Student: The target is the bacterial large ribosomal subunit protein uL29: MKPSKIRDQSVQELENERTRLEEQIFKLRFQNAVGQLDNPLKIRTVRRDLARVRTIMNEKLRAQASAPATEG

The starting nanobody, numbered sequentially along its chain, is: QVQLVESGGGLVQAGGSLRLSCAASGFTSKFYSMHWYRQAPGKEREWVAAIMSTDDETHYADSVKGRFTISRDNAKNTVYLQMNSLKPEDTAVYYCNVALYIGDGSFRDYWGQGTQVTVSS

Structure prediction before any mutation:
């Protein structure tokens, strides 16, 4: 997923995506450990996407913390 | 701290059965898999069986399929290895391993101390 598309998402949408990617990484790691993963490079791709989502989510949360706290 | 305690090893005659247990504690993540490995003297450690925490999906090495069954007790974080139709070739130290998801795409492996299984002919 392109970084610009990630930045268009809300914090809640990014949280949902983070959870999905974490579950995917877990399942890929398990498949690899039992010899059933056809494409080991997929793990690296998903880790990269998770890192991007996490970074952008943290940027948005920091920006929210710097604004007046009028909405939860 | 993660702790793994194996039990159930011993001496058994060929054709016999044993059930190994591995009690896991010290973690709260729902994303982990439990594995059994074994190591015979002078050989490399060999993967035997695995079970996934989220749906209890199981996998086995070809050498043990049809004879060994891995299962899990969710309430106790305990994994079992039922070993039937044992052969002298199954003689080894059996190790419990947990592959634990620790966040941010990273995993950590924890190992028990091992339990000896000896199968006499």
């Amino acid at each position: 997923m392109k970084p610009s598309k990630i930045r268009d998402q809300s914090v809640q949408e990014l949280e949902n995506e983070r959870t999905r990617l974490e579950e995917q990484i877990f399942k890929l790691r398990f498949q690899n450990a039992v010899g059933q993963l056809d494409n080991p490079l997929k793990i690296r791709t998903v880790r990269r996407d998770l890192a991007r989502v996490r970074t952008i989510m943290n940027e948005k949360l920091r920006a929210q913390a710097s604004a007046p706290a009028t909405e939860g | 701290q993660v702790q793994l305690v194996e039990s159930g090893g011993g001496l058994v005659q060929a054709g016999g059965s044993l059930r190994l247990s591995c009690a896991a504690s010290g973690f709260t993540s729902k994303f982990y898999s439990m594995h059994w490995y074994r190591q015979a003297p002078g050989k490399e450690r060999e993967w035997v069986a695995a079970i996934m925490s989220t749906d209890d999906e199981t996998h086995y090495a070809d050498s043990v399929k049809g004879r060994f069954t891995i299962s899990r007790d969710n309430a106790k974080n305990t994994v079992y290895l039922q070993m039937n139709s044992l052969k002298p070739e199954d003689t080894a130290v059996y190790y419990c391993n947990v592959a634990l998801y620790i966040g941010d795409g990273s995993f950590r492996d924890y190992w028990g101390q091992g339990t000896q299984v000896t199968v006499s002919s």

Tutor: Every structure and outcome here is a prediction, with no binding measurements behind it.

Student: The first step is S33P/F107R, in the binder's CDR1 and CDR3 loops. What happens?

Tutor: It ranks worse. Proline restricts the backbone and arginine replaces an aromatic ring with a charge, but neither this variant nor the start has a reliable pose, so contacts cannot explain the result.

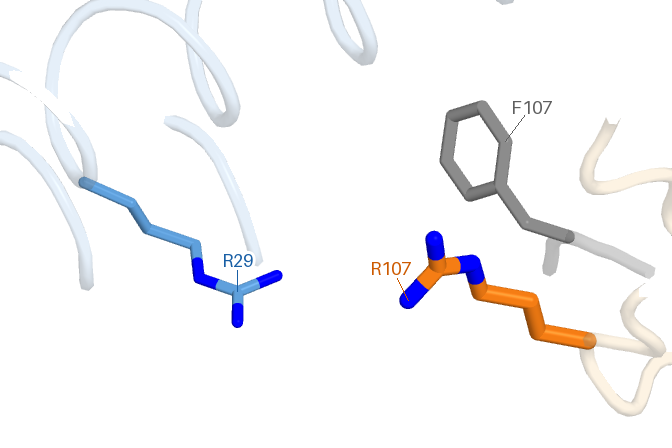
F107R near target Arg29, with the old binder overlaid on the new pose (old side chain gray, new orange, target residues blue). The close-ups each come from a single predicted structure, whose polar contacts are dashed; a bond that most other predictions lack is treated as absent in the text.

Student: What about H35M, in CDR1?

Tutor: Predicted binding is reduced. A polar ring becomes a flexible, nonpolar chain, and the model still cannot place the binder with confidence.

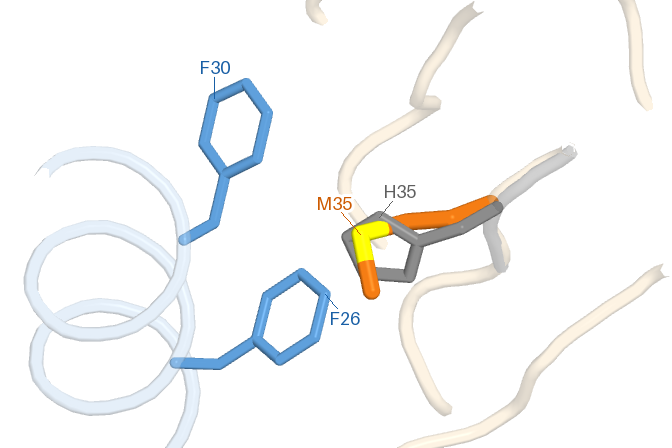
H35M in overlay, with target Phe26 and Phe30.

Student: And I51F, in CDR2?

Tutor: Predicted binding is essentially unchanged. The new ring only grazes target Phe30, perhaps too lightly to matter. The start remains the parent sequence.

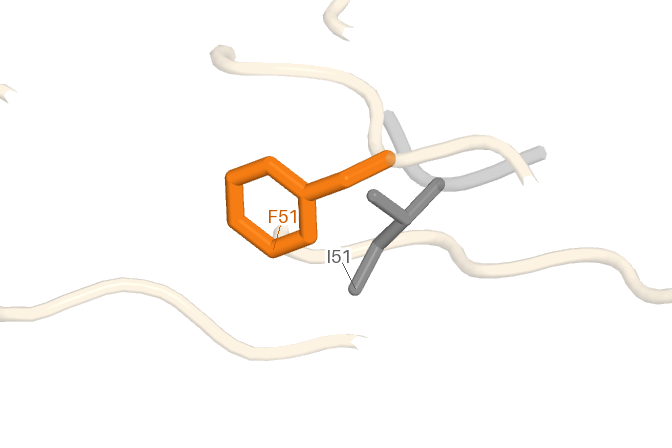
I51F, with no target residue near enough to draw.

Student: How does H35K fare?

Tutor: It ranks about level with the parent sequence. The added positive charge brings no dependable pose, so why lysine is tolerated where methionine is not stays unclear.

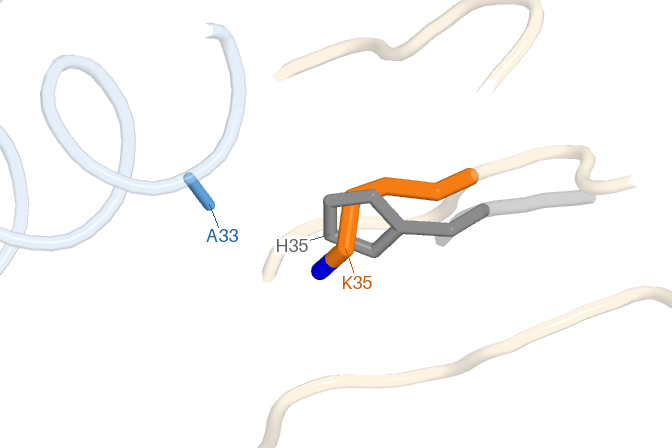
H35K with target Ala33.

Student: What does F31I/Y32S do in CDR1?

Tutor: The pair is predicted to be harmful. It removes neighboring aromatic rings, but with the binder's placement uncertain, I cannot point to a lost contact.

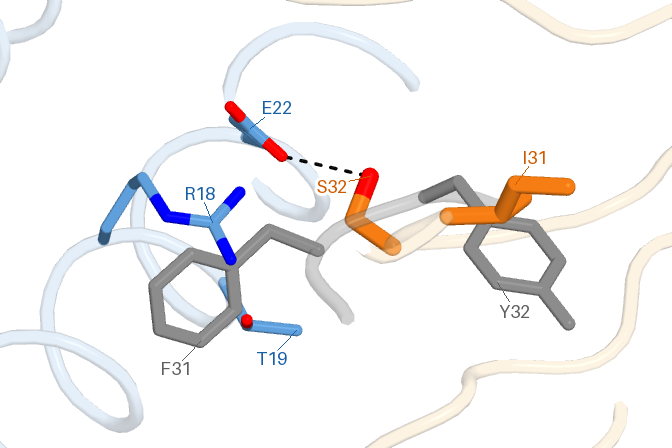
F31I/Y32S in overlay, with target Arg18, Thr19 and Glu22.

Student: And S33I/H35K?

Tutor: It is less likely to bind, by the model, and the pose remains unresolved. H35K alone is harmless, which suggests that Ile33, or the combination, suits this background poorly.

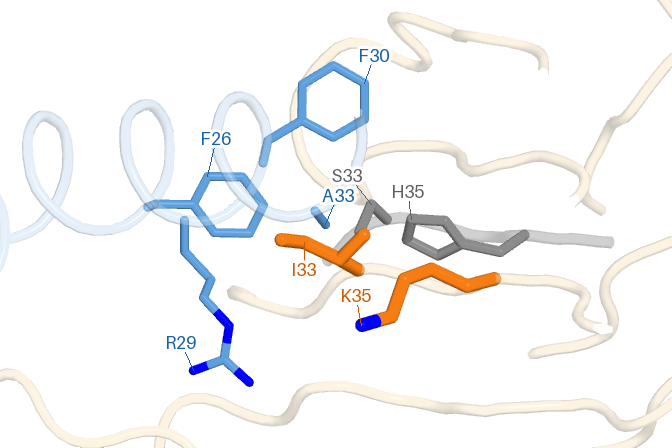
S33I/H35K with target Phe26, Arg29, Phe30 and Ala33.

Student: What comes of E57D, in CDR2?

Tutor: It is predicted to be harmless. The side chain shortens but keeps its negative charge, and no clear binding arrangement emerges.

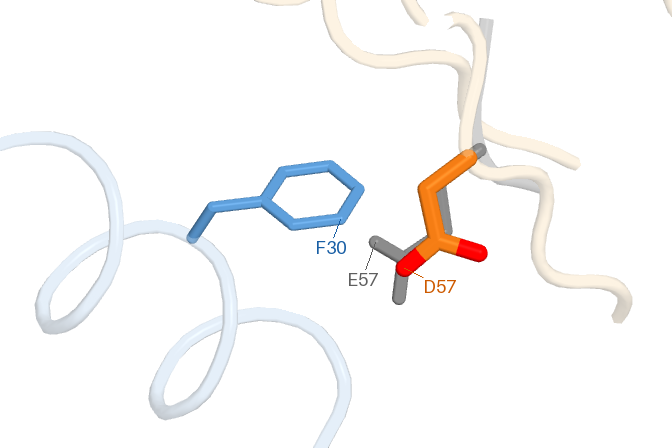
E57D with target Phe30.

Student: How about S33R/G105N, in CDR1 and CDR3?

Tutor: That ranks worse. Both replacements enlarge small residues, and losing glycine limits backbone freedom, but without a trustworthy pose the cause is unknown.

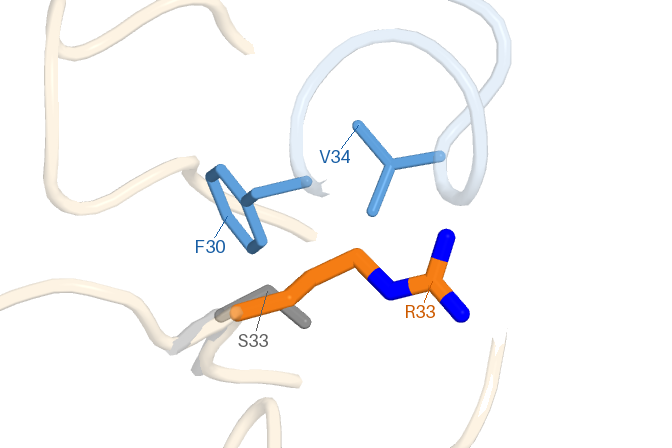
S33R in overlay, with target Phe30 and Val34.

Student: What is the effect of T54R, in CDR2?

Tutor: Predicted binding stays about the same. A long, positive side chain replaces a short, polar one without settling the binder on the target.

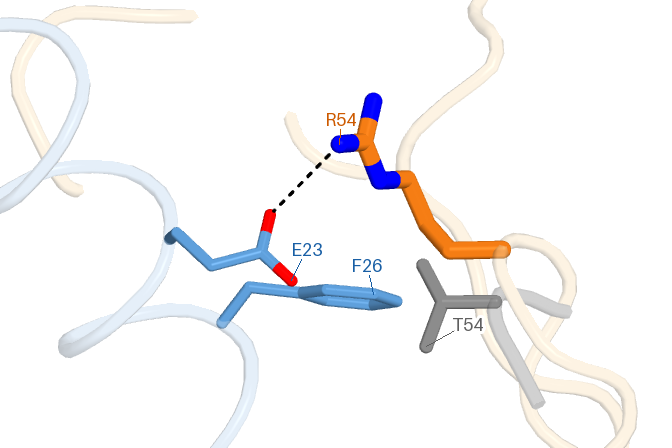
T54R with target Glu23 and Phe26.

Student: And F31I/S33L?

Tutor: Predicted binding is reduced. These branched, nonpolar side chains in CDR1 yield no reliable interface to interpret.

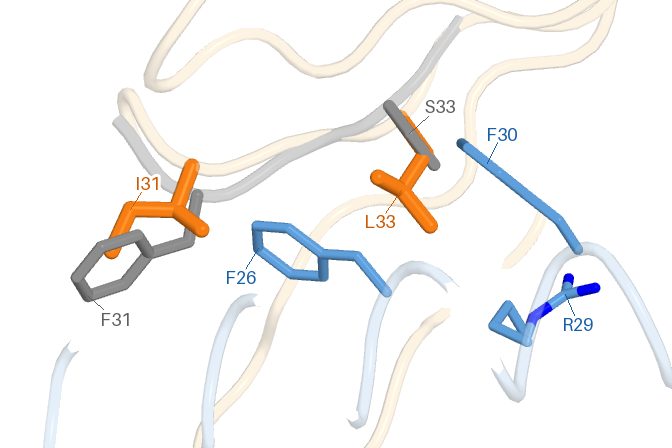
F31I/S33L in overlay, with target Phe26, Arg29 and Phe30.

Student: What happens with S29Y/R108T?

Tutor: It ranks worse. CDR1 gains a ring and CDR3 loses a positive charge, but the placement stays uncertain. The parent sequence is still the starting one.

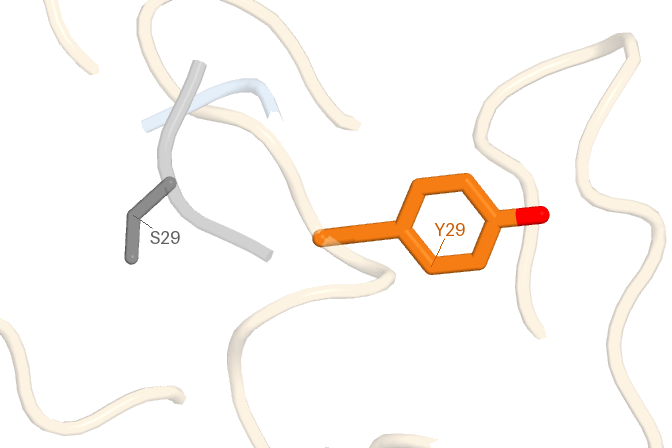
S29Y in overlay, with no target residue near enough to draw.

Student: How does F31R/A99D fare, in CDR1 and CDR3?

Tutor: Predicted binding is greatly improved, and this becomes the parent sequence. Where there was no reliable pose, binder Arg31 now forms salt bridges with target Glu22 and Glu23 and lies against Phe26. Binder Asp99 pairs with target Arg29.

This target helix presents both acidic and basic side chains, so matching each with an opposite charge plausibly fixes the binder's orientation. The replacements arrive together, and this step cannot divide the credit.

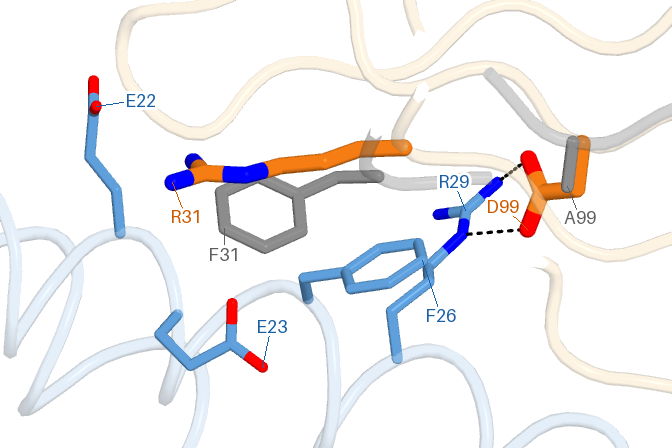
F31R/A99D with target Glu22, Glu23, Phe26 and Arg29.

Student: What about S33I/M52D, in CDR1 and CDR2?

Tutor: The pair is predicted to be helpful and is carried forward. Binder Ser33 rests only on target Phe30, whereas Ile33 also reaches Phe26 and Arg29. Binder Met52 lies against target Phe26, Lys27 and Phe30; Asp52 keeps the ring contacts and forms a salt bridge with Lys27. Binder Glu57 also pairs with that lysine, while binder Ala50 loses contact with Phe30.

Broader nonpolar packing and better charge matching could each contribute. S33I is also part of an earlier harmful pair, so its value may depend on the surrounding residues and an established pose.

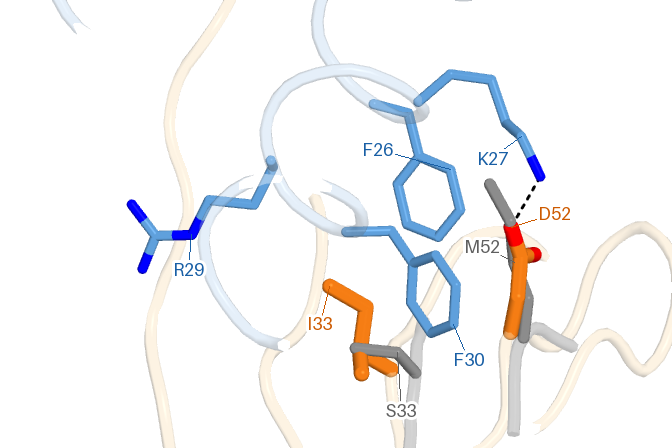
S33I/M52D with target Phe26, Lys27, Arg29 and Phe30.

Student: And Y101H/D104H, both in CDR3?

Tutor: It is less likely to bind, by the model, and is dropped. Binder Tyr101 packs against target Glu22 and hydrogen-bonds to it, while the shorter His101 only brushes Glu22 and Phe26.

Binder Asp104 forms salt bridges with target Arg18 and Arg54, though it sits near the like charge of Glu22. His104 gives up the bridges and that repulsion, hydrogen-bonds to Arg54, and keeps both the packing on Arg54 and the backbone hydrogen bond to Glu22. Either replacement could account for the decline.

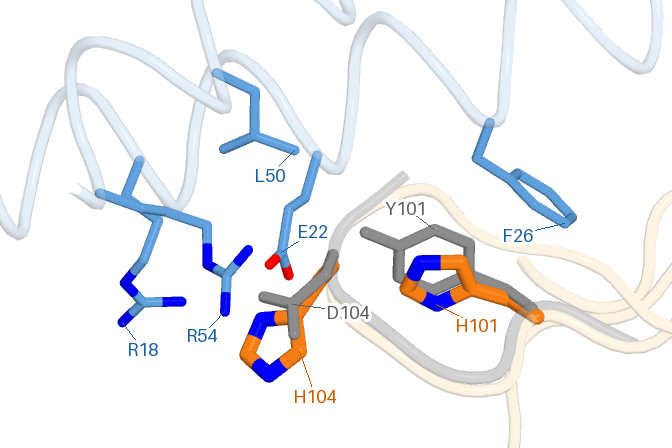
Y101H/D104H with target Arg18, Glu22, Phe26 and Arg54.

Student: What does Y32G/I51G do, in CDR1 and CDR2?

Tutor: It ranks worse, so the parent sequence stays. Before and after, binder position 32 only skims target Phe26, and position 51 only skims Phe30. The changes appear elsewhere: binder Thr54 leaves target Phe26, binder His59 leaves target Gln36, and binder Arg31 comes near the positive target Lys27. The original side chains may support the loops, which glycines would loosen.

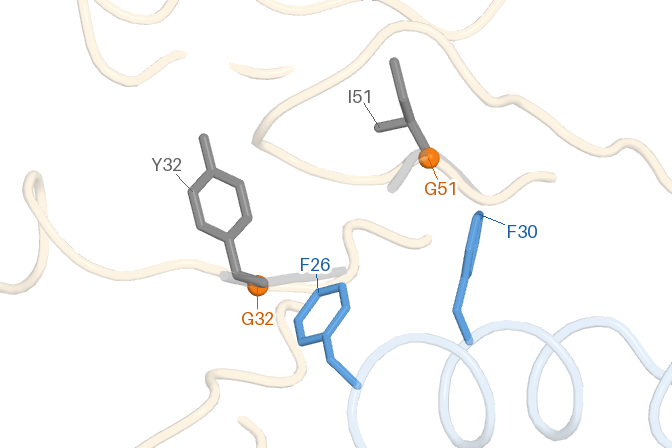
Y32G/I51G with target Phe26 and Phe30.

Student: What is the outcome of D104W?

Tutor: Predicted binding is improved, making this the parent sequence. Binder Trp104 gives up aspartate's salt bridges but spreads across target Arg18, Leu50, Arg54 and Met57. Its backbone still hydrogen-bonds to Glu22, and the charge repulsion there disappears.

The large ring probably suits a patch built from leucine, methionine and the nonpolar stems of arginines. Histidine also removes the repulsion but covers less of that patch, which fits this reading, although its accompanying replacement blurs the comparison.

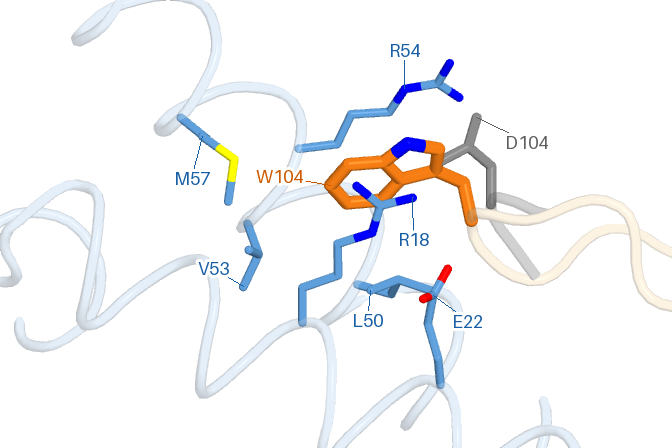
D104W with target Arg18, Glu22, Leu50, Val53, Arg54 and Met57.

Student: And D99A/W104D?

Tutor: It ranks far worse and is not kept. Binder Ala99 loses the salt bridge to target Arg29 and hardly reaches it. Binder Asp104 regains a bridge to target Arg54, but sheds the broad packing and the backbone hydrogen bond, and again sits near Glu22's negative charge.

Binder Asp109 picks up Arg29, evidently without making up the loss. The drop is larger than the gain from D104W, suggesting that Asp99 matters too.

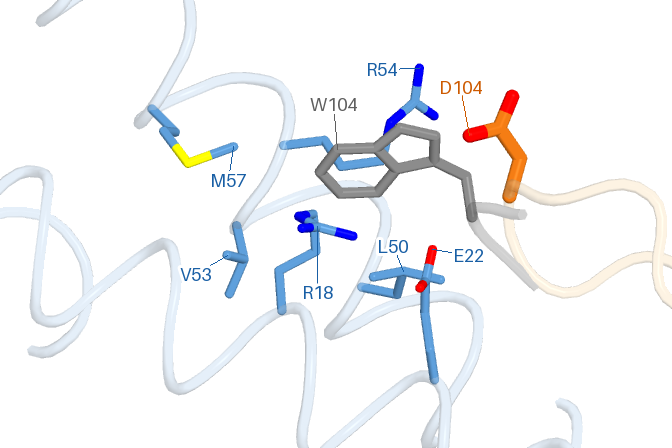
W104D with target Arg18, Glu22, Leu50, Val53, Arg54 and Met57.

Student: How does F107E fare, in CDR3?

Tutor: Predicted binding is sharply reduced. Binder Phe107 nestles against target Ile25, Phe26 and Arg29. Glu107 still touches Arg29 and makes salt bridges with it and with target Arg47, but abandons Ile25 and Phe26. Binder Ile33 also loses contact with Arg29.

The new charge pairs apparently cannot replace the ring's nonpolar packing, perhaps partly because a charged group must shed water to enter an interface.

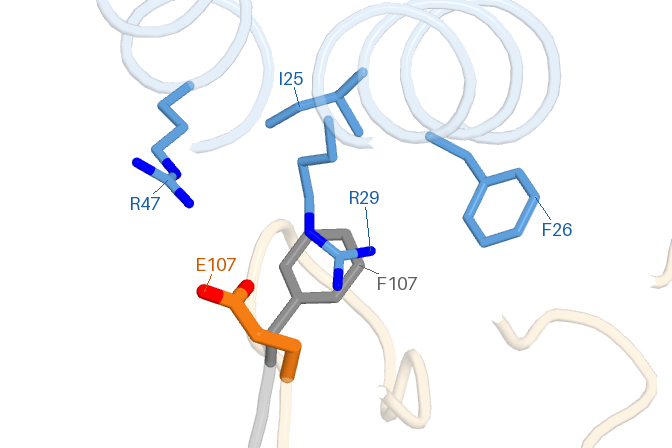
F107E with target Ile25, Phe26, Arg29 and Arg47.

Student: Which design ranks best overall?

Tutor: The one carrying F31R/S33I/M52D/A99D/D104W, which ranks far better than the start and has a confidently predicted interface: QVQLVESGGGLVQAGGSLRLSCAASGFTSKRYIMHWYRQAPGKEREWVAAIDSTDDETHYADSVKGRFTISRDNAKNTVYLQMNSLKPEDTAVYYCNVDLYIGWGSFRDYWGQGTQVTVSS

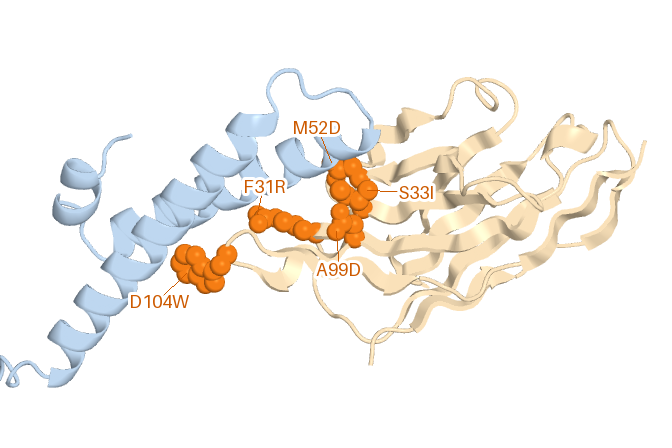
The final complex, with the target pale blue, the binder pale orange and side chains that differ from the start as orange spheres.

Student: What does this target want from a binder?

Tutor: The predictions favor nonpolar cover for a mostly helical surface, with matched charges around it. Binder Ile33 lies across target Phe26, Arg29 and Phe30, aromatic Phe107 covers Ile25 and Phe26, and bulky Trp104 fills the patch around Leu50 and Met57. Binder His59 and framework Trp47 extend the contact to target Val34.

Acidic side chains suit binder position 99, facing target Arg29, and positions 52, 55 and 57, around target Lys27. Binder Tyr101 and the backbone at 104 hydrogen-bond to target Glu22, while the backbone of binder Gly105 bonds to target Arg47. Binder Arg31 rests on Phe26 in the final model, without its earlier salt bridges, so the role of its charge is less certain.

The predictions disfavor stripping binder positions 32 and 51 together to glycine, and putting acids in place of the rings at 104 or 107, even though target arginines there offer salt bridges.